Substitutions in a minibinder against a Kribbella PKD domain-containing protein

A proline set within a β-strand, flanked by valines, marks the binding site near the C-terminus of the target, a PKD domain-containing protein from an unclassified Kribbella. The sequence used here may be a single domain of that protein.

Target sequence: MVLFPALAVKVQPRGRTLVNLDTIVYTDESKVSTSTVTLLGFPVVVEATPVSYSWNFGDGTPALTTSTPGKPYPAKEITHKYIKRGAVRLTLTTSYAARFNVADTGWQYVDGTVPVTGPATPLQVREAVPVLVDPPG

Starting minibinder, 85 residues: KFLYLYLKIDDDDEYFRFRAENDDDDDFFFLFLKFDDDDDDFYNFQQFEEVYFALRTLYASGKISSFSYSPADDGDGVFFNFRLA

A model of the two together, with the target as the first chain:
């Protein structure tokens, strides 16, 4: 049982994108997580709710913080344009609000949030150059 | 008359090659991007995005003076056109 799930970045296109073309990011595993643990002999229900998402694009640009987990094509909710070719590794840090209930005595809310960084998603950024050519003569 | 539109990736071989055809106007060229019935929607969108990117880049660099596109009525592709600078 995982109290605060570590979520991965999903990308479109997968594995490879182009400089100056939109890369779509999202996570499709975000959900409210409920777990029960035993503490000092009492059952404690812990509820973790994702409340913010910090996207590290792996290219040195500042992380982007969103309140939604993004959506794939066709919605394309969250996009990023890479400017320099090279290998990058994208990570998502999900911040959870937490509350707990000790032996059904009522819900108590944890101050602040719990940030959890997920596994890196590799992506190759390539540079494309369009050309117009006459047919060979 | 026709031209080839290429995307060269990281100085390697061409990634896409499309044939653009001329009609009555020497500088006006026409290209149909056909979507394969077996491909998923994202793949078709990616193909569209790459042709659009190519034409936008040629426009920004002064190689073409205008371009536009229109989806086909039956949803099986996109018509692109462009004018040489």
């Amino acid at each position: 049982m995982v109290l605060f799930p570590a979520l991965a970045v999903k990308v479109q296109p997968r594995g490879r994108t182009l400089v100056n073309l939109d890369t779509i990011v999202y996570t499709d595993e975000s959900k409210v997580s409920t777990s029960t643990v035993t503490l000092l002999g009492f059952p404690v229900v812990v509820e973790a709710t994702p409340v913010s998402y910090s996207w590290n694009f792996g290219d040195g640009t500042p992380a982007l913080t969103t309140s939604t987990p993004g959506k794939p094509y066709p919605a394309k909710e969250i996009t990023h344009k890479y400017i320099k070719r090279g290998a990058v590794r994208l990570t998502l840090t999900t911040s959870y609000a937490a509350r707990f209930n000790v032996a059904d005595t009522g819900w108590q809310y944890v101050d602040g949030t719990v940030p959890v960084t997920g596994p890196a998603t590799p992506l190759q950024v390539r540079e494309a150059v369009p050309v117009l050519v006459d047919p060979p003569g | 008359k026709f031209l080839y539109l290429y995307l060269k990736i990281d100085d390697d071989d061409e990634y896409f090659r499309f044939r653009a055809e001329n009609d009555d106007d020497d500088d006006f060229f026409f290209l149909f991007l056909k979507f394969d019935d077996d491909d998923d929607d994202f793949y078709n969108f990616q193909q569209f995005e790459e042709v659009y990117f190519a034409l936008r880049t040629l426009y920004a660099s002064g190689k073409i003076s205008s371009f536009s596109y229109s989806p086909a009525d039956d949803g099986d592709g996109v018509f692109f056109n462009f004018r040489l600078a």

Every structure and effect described here is a prediction, and none rests on a binding measurement.

In the starting model, the binder's first strand pairs with the target strand around that proline, P130, through backbone hydrogen bonds to target V129, V131 and V133. The binder's helix runs from target Y73, past L18 and L21, to P130 and L132. Each variant is compared with the parent sequence, meaning the best design up to that point.

1. F45L, F53H, R56M and F82L together give a large predicted loss. In the parent's helix, F45 lies against target Y73 and K76, F53 meets target L21 and A128, and R56 grazes target N20. F82, in strand 5, rests on target L132. The variant cannot be placed reliably on the target. Replacing three phenylalanines plausibly removes too much hydrophobic surface, but no single substitution can be blamed.

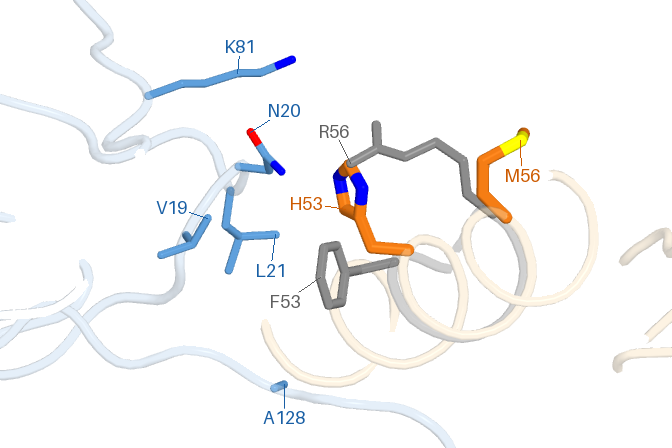
F53H and R56M near target N20, L21 and A128, with old side chains in gray, new ones in orange and target residues in blue. In every panel, a dashed line is a polar contact in that particular model; the description keeps to bonds found in a majority of the models.

2. L3S, K8N, Y15G and R56N produce a predicted loss. In strand 1, S3 hydrogen-bonds to target D134, where leucine only packs, and touches target L132. N8 keeps the backbone bond to target V129 but loses lysine's contact with target V131. G15, in strand 2, gives up tyrosine's hydrogen bond and packing with target R16, and N56 has no lasting contact. The reduced packing may outweigh the new bond.

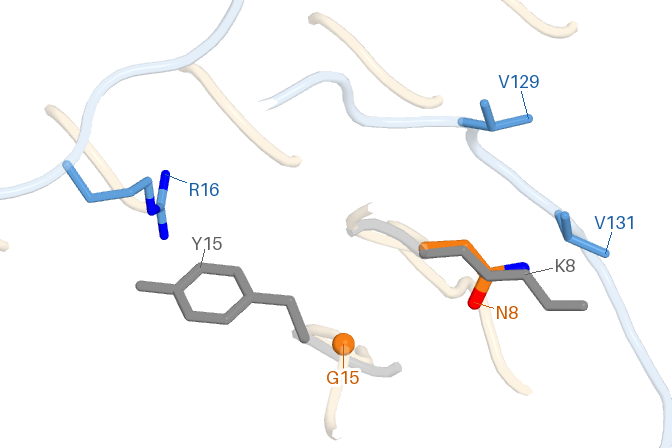
K8N and Y15G with target R16, V129 and V131.

3. L84F alone brings a predicted loss. L84, in strand 5, only brushes target L132, whereas phenylalanine packs against it. The added contact does not explain the result.

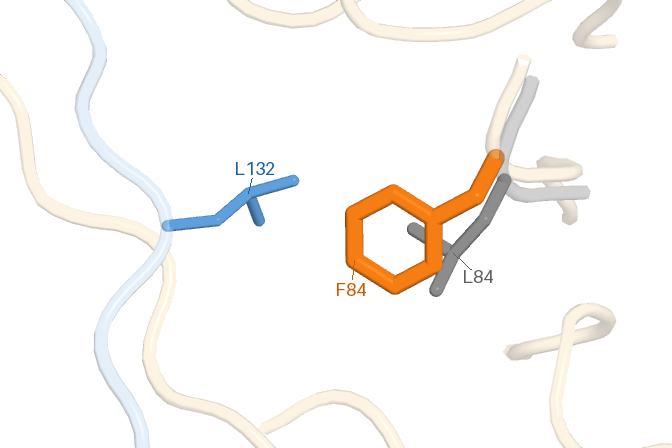
L84F beside target L132.

4. With L5W and E50W, the predicted loss is large. In the parent, L5 in strand 1 sits against target L132, while E50 in the helix forms a salt bridge with target R16 and touches target L18. No dependable binding mode emerges for the variant. Either tryptophan may be too bulky for its site.

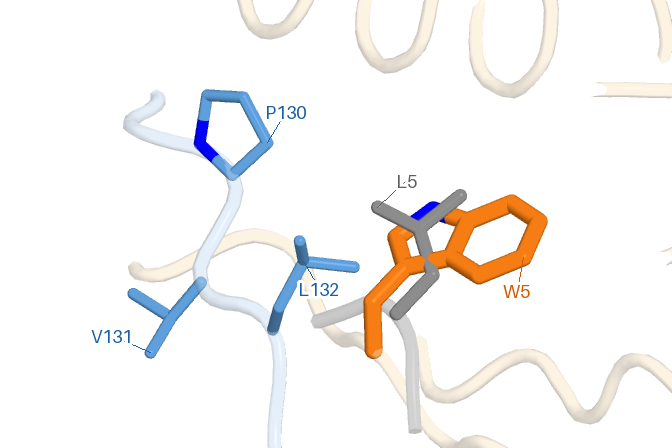
L5W with target P130, V131 and L132.

5. L58Q causes a large predicted loss. The helix residue L58 covers target P130 and L132, and with glutamine the binder's position becomes uncertain. Since the two side chains are similar in size, the likely problem is a polar amide facing a nonpolar patch that offers it little hydrogen bonding.

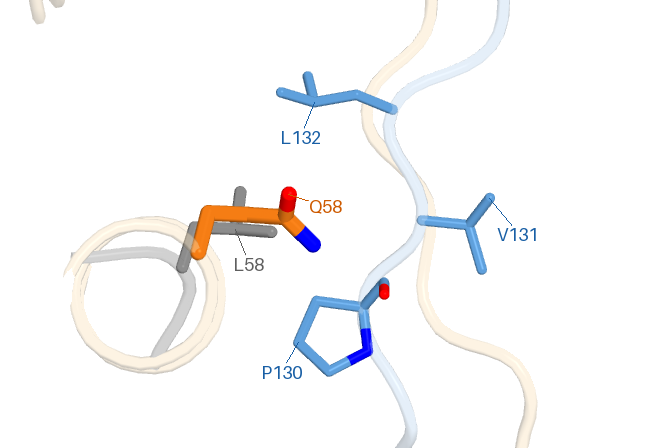
L58Q with target P130, V131 and L132.

6. Q46A results in a predicted loss. Q46, in the helix, makes only glancing contact with target P13 and R16, yet the alanine variant has no reliable placement. Such light contacts do not readily account for the effect.

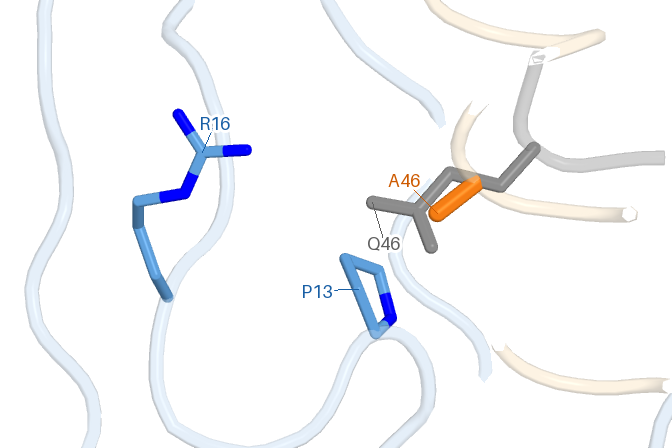
Q46A near target P13 and R16.

7. A large predicted loss follows from F42W and F53I. In the parent's helix, F42 nestles among target Q12, P13 and Y73, and F53 lies on target L21 and A128. The variant's complex is too uncertain to assign new contacts. The larger indole may crowd its site, or β-branched isoleucine may suit the helix poorly.

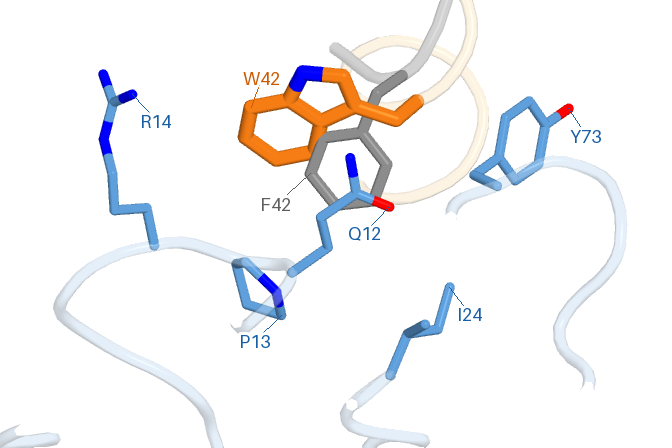
F42W among target Q12, P13, I24 and Y73.

8. F45Y and R56S yield a predicted gain. Y45 preserves the ring's packing on target Y73 and K76 and adds a hydrogen bond to K76. S56 drops arginine's marginal contact with target N20. An aromatic ring with a polar tip seems suited to this partly charged surface, although the two substitutions are not tested separately. Both are carried into the new parent sequence.

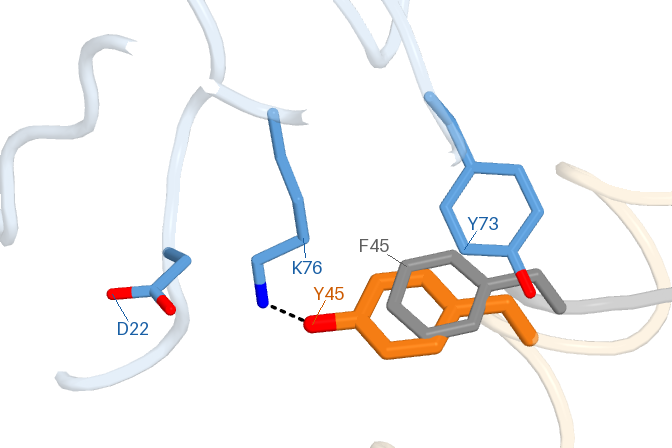
F45Y with target D22, Y73 and K76.

9. Y4M with F16N gives a predicted loss. M4 retains the strand 1 backbone bond to target V133 but loses tyrosine's packing on target P135. In strand 2, N16 loses the contact that F16 makes with target R16 in this parent. Aromatic rings pack well against both proline and arginine, so either missing ring could matter.

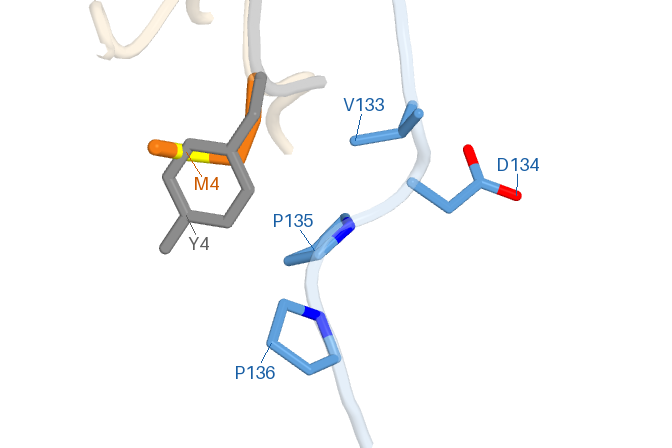
Y4M beside target V133, D134 and P135.

10. For K8Y, the outcome is a predicted loss. The backbone bond to target V129 persists, and tyrosine adds packing on target V131. Elsewhere, binder F53 reaches target N20, and binder E49 gains a salt bridge with target K76 while approaching the negatively charged target D22. That repulsion might offset the additions, but the contacts give no clear explanation.

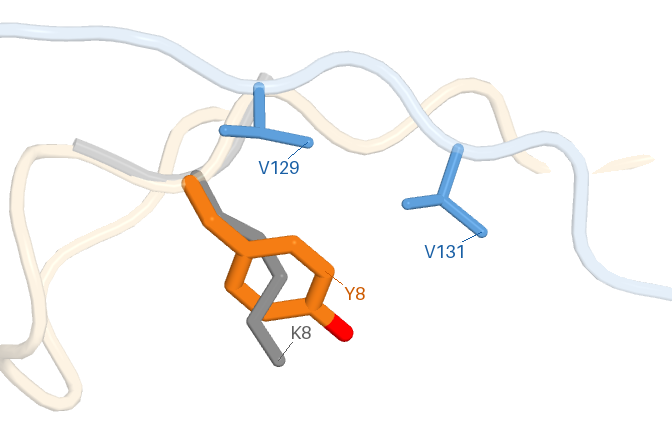
K8Y with target V129 and V131.

11. Y6D leads to a predicted gain. Like tyrosine, aspartate keeps the strand 1 backbone bond to target V131 and touches target V133. Elsewhere, binder E14 replaces binder E50 as the salt-bridge partner of target R16, and E50 loses its packing on target L18. The unchanged local contacts do not explain the gain, which may be indirect. D6 joins the parent sequence.

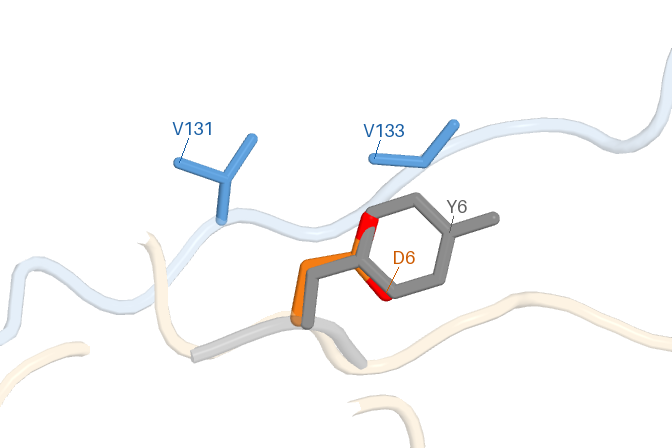
Y6D with target V131 and V133.

12. L3I, D10L, E50M and F53N combine for a predicted gain. Residue 3 shifts its packing from target D134 to L132. In the loop after strand 1, L10 gives up aspartate's salt bridges with target R85 and R126, but packs against target R85, E127 and V129 and keeps the backbone pairing with E127. M50 settles on target L18, which E50 only skims in the parent. N53 exchanges ring packing on target L21 and A128 for a hydrogen bond to the backbone of target N20. Nearby, binder Y45 switches its hydrogen bond from target K76 to D22, and binder E49 engages target L21 and the D22 backbone. Better nonpolar packing and new hydrogen bonds may both contribute. All four substitutions are carried forward.

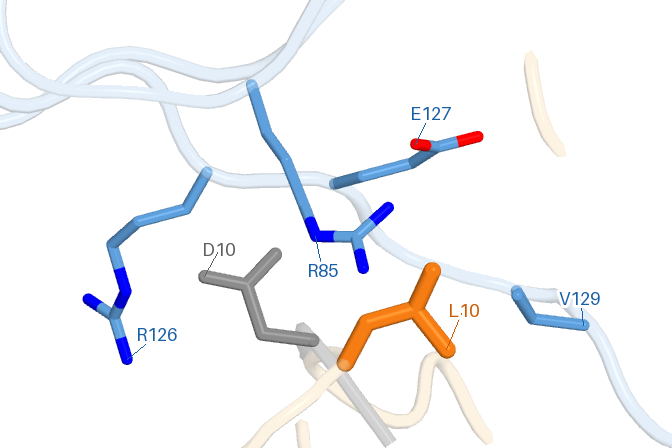
D10L among target R85, R126, E127 and V129.

13. K8Y and E49Q leave the prediction essentially unchanged. Y8 again adds contact with target V131. Q49 still lies against target L21 and D22, removing the like-charge pairing with D22 but also the hydrogen bond to its backbone. Binder D12 gains a salt bridge with target R16, while binder E14 loses one with target R126. These exchanges may cancel, and the parent sequence is retained.

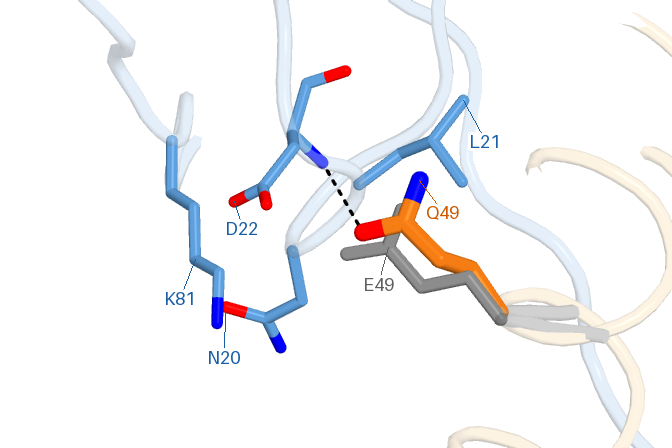
E49Q near target N20, L21, D22 and K81.

14. L10S, M50V, N53Y and L58A incur a large predicted loss. S10 hydrogen-bonds to the backbone of target E127 but lacks leucine's packing on target R85 and V129. V50 no longer reaches target L18, and A58 touches target P130 but not L132. Y53 replaces asparagine's hydrogen bond with one to the backbone of target V19 and packs against target L18 and N20. Contacts also shift elsewhere. Shortening three hydrophobic side chains is a plausible cause, consistent with the sensitivity of position 58 in variant 5.

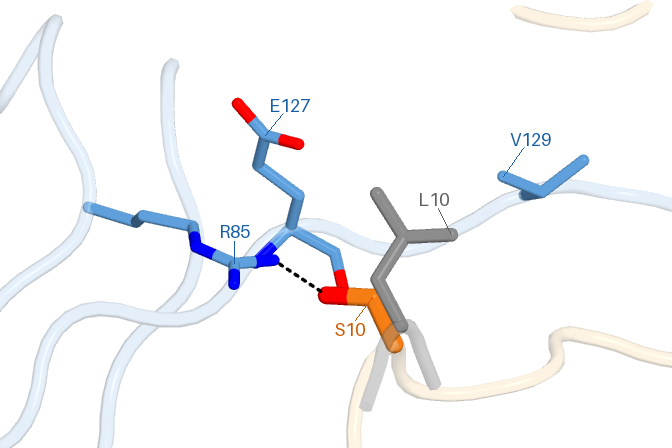
L10S with target R85, E127 and V129.

15. A predicted loss accompanies K8G and E49D. G8 keeps the backbone bond to target V129. D49 retains contact with target L21 and the bond to the target D22 backbone, but stops packing on D22 while staying near its charge. Glycine's flexibility may weaken the pairing strand, or the shorter acid may fit less well.

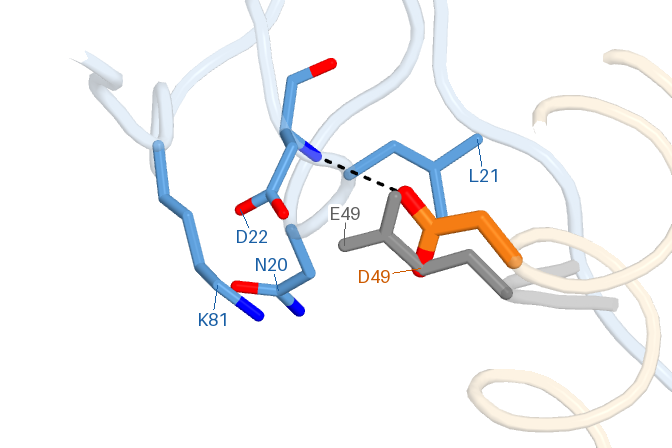
E49D near target N20, L21, D22 and K81.

16. Y4F, I9W, F42Q and T57W give a large predicted loss. In the parent's first strand, Y4 pairs with target V133 and rests on P135, while I9 meets target R126 and A128. In the helix, F42 contacts target Q12, P13, I24 and Y73, and T57 touches target P130. The variant has no trustworthy docked arrangement. Crowding by the tryptophans and removal of the F42 ring are both plausible causes.

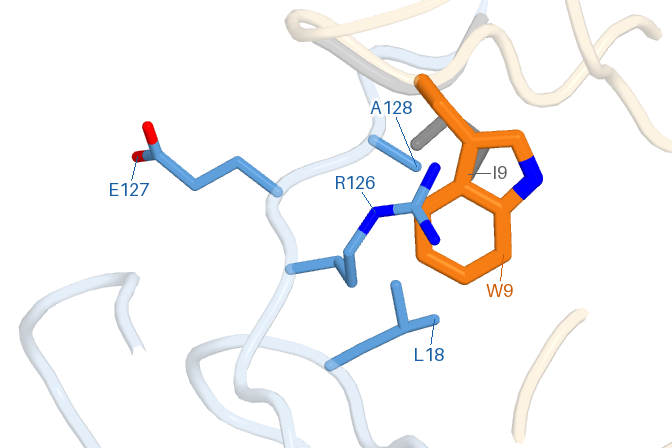
I9W with target L18, R126, E127 and A128.

The best design overall is variant 12, a large predicted gain over the start, with a confidently modelled interface. It carries L3I, Y6D, D10L, F45Y, E50M, F53N and R56S.

Final sequence: KFIYLDLKILDDDEYFRFRAENDDDDDFFFLFLKFDDDDDDFYNYQQFEMVYNALSTLYASGKISSFSYSPADDGDGVFFNFRLA

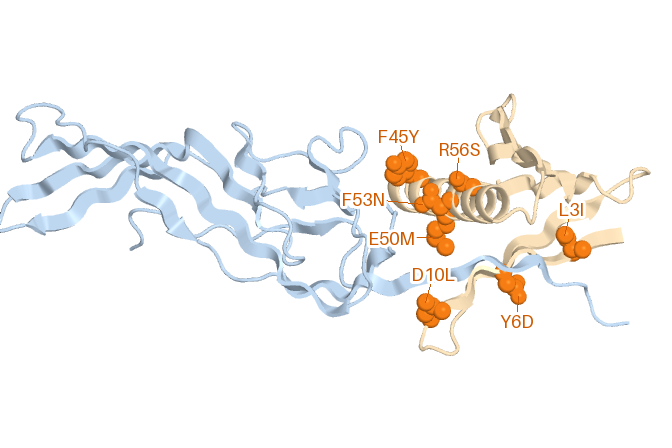
The final complex, with the target in pale blue, the binder in pale orange and side chains that differ from the start as orange spheres.

Against this target, the predictions favor a binder that pairs its backbone, at positions 4, 6, 8 and 10, with target V133, V131, V129 and E127. Along that stretch they favor tyrosine at 4 against target P135, aspartate over tyrosine at 6, lysine at 8 and leucine at 10. The acidic loop residues D11, D12 and E14 then complement target R85, R126 and R16.

Target P130 and L132 favor a largely nonpolar cover, supplied by binder I3, L5, A54, T57, L58 and F82, with the clearest evidence for leucine at 58. Elsewhere on the helix, the preferred design has phenylalanine at 42 and tyrosine at 45 against target Y73, glutamine at 46 beside target P13, and methionine at 50 on target L18. Polar E49 and N53 hydrogen-bond to the backbone of the target's N20–D22 loop. Most of these preferences come from combined substitutions, so they are less certain individually.

The predictions argue against glutamine at 58, alanine at 46 and phenylalanine at 84. They also disfavor combinations that put glycine in a strand, introduce tryptophan at the interface or shorten the hydrophobic side chains at 10, 50 and 58. An extra contact alone, as at positions 8 and 84, does not ensure a predicted gain.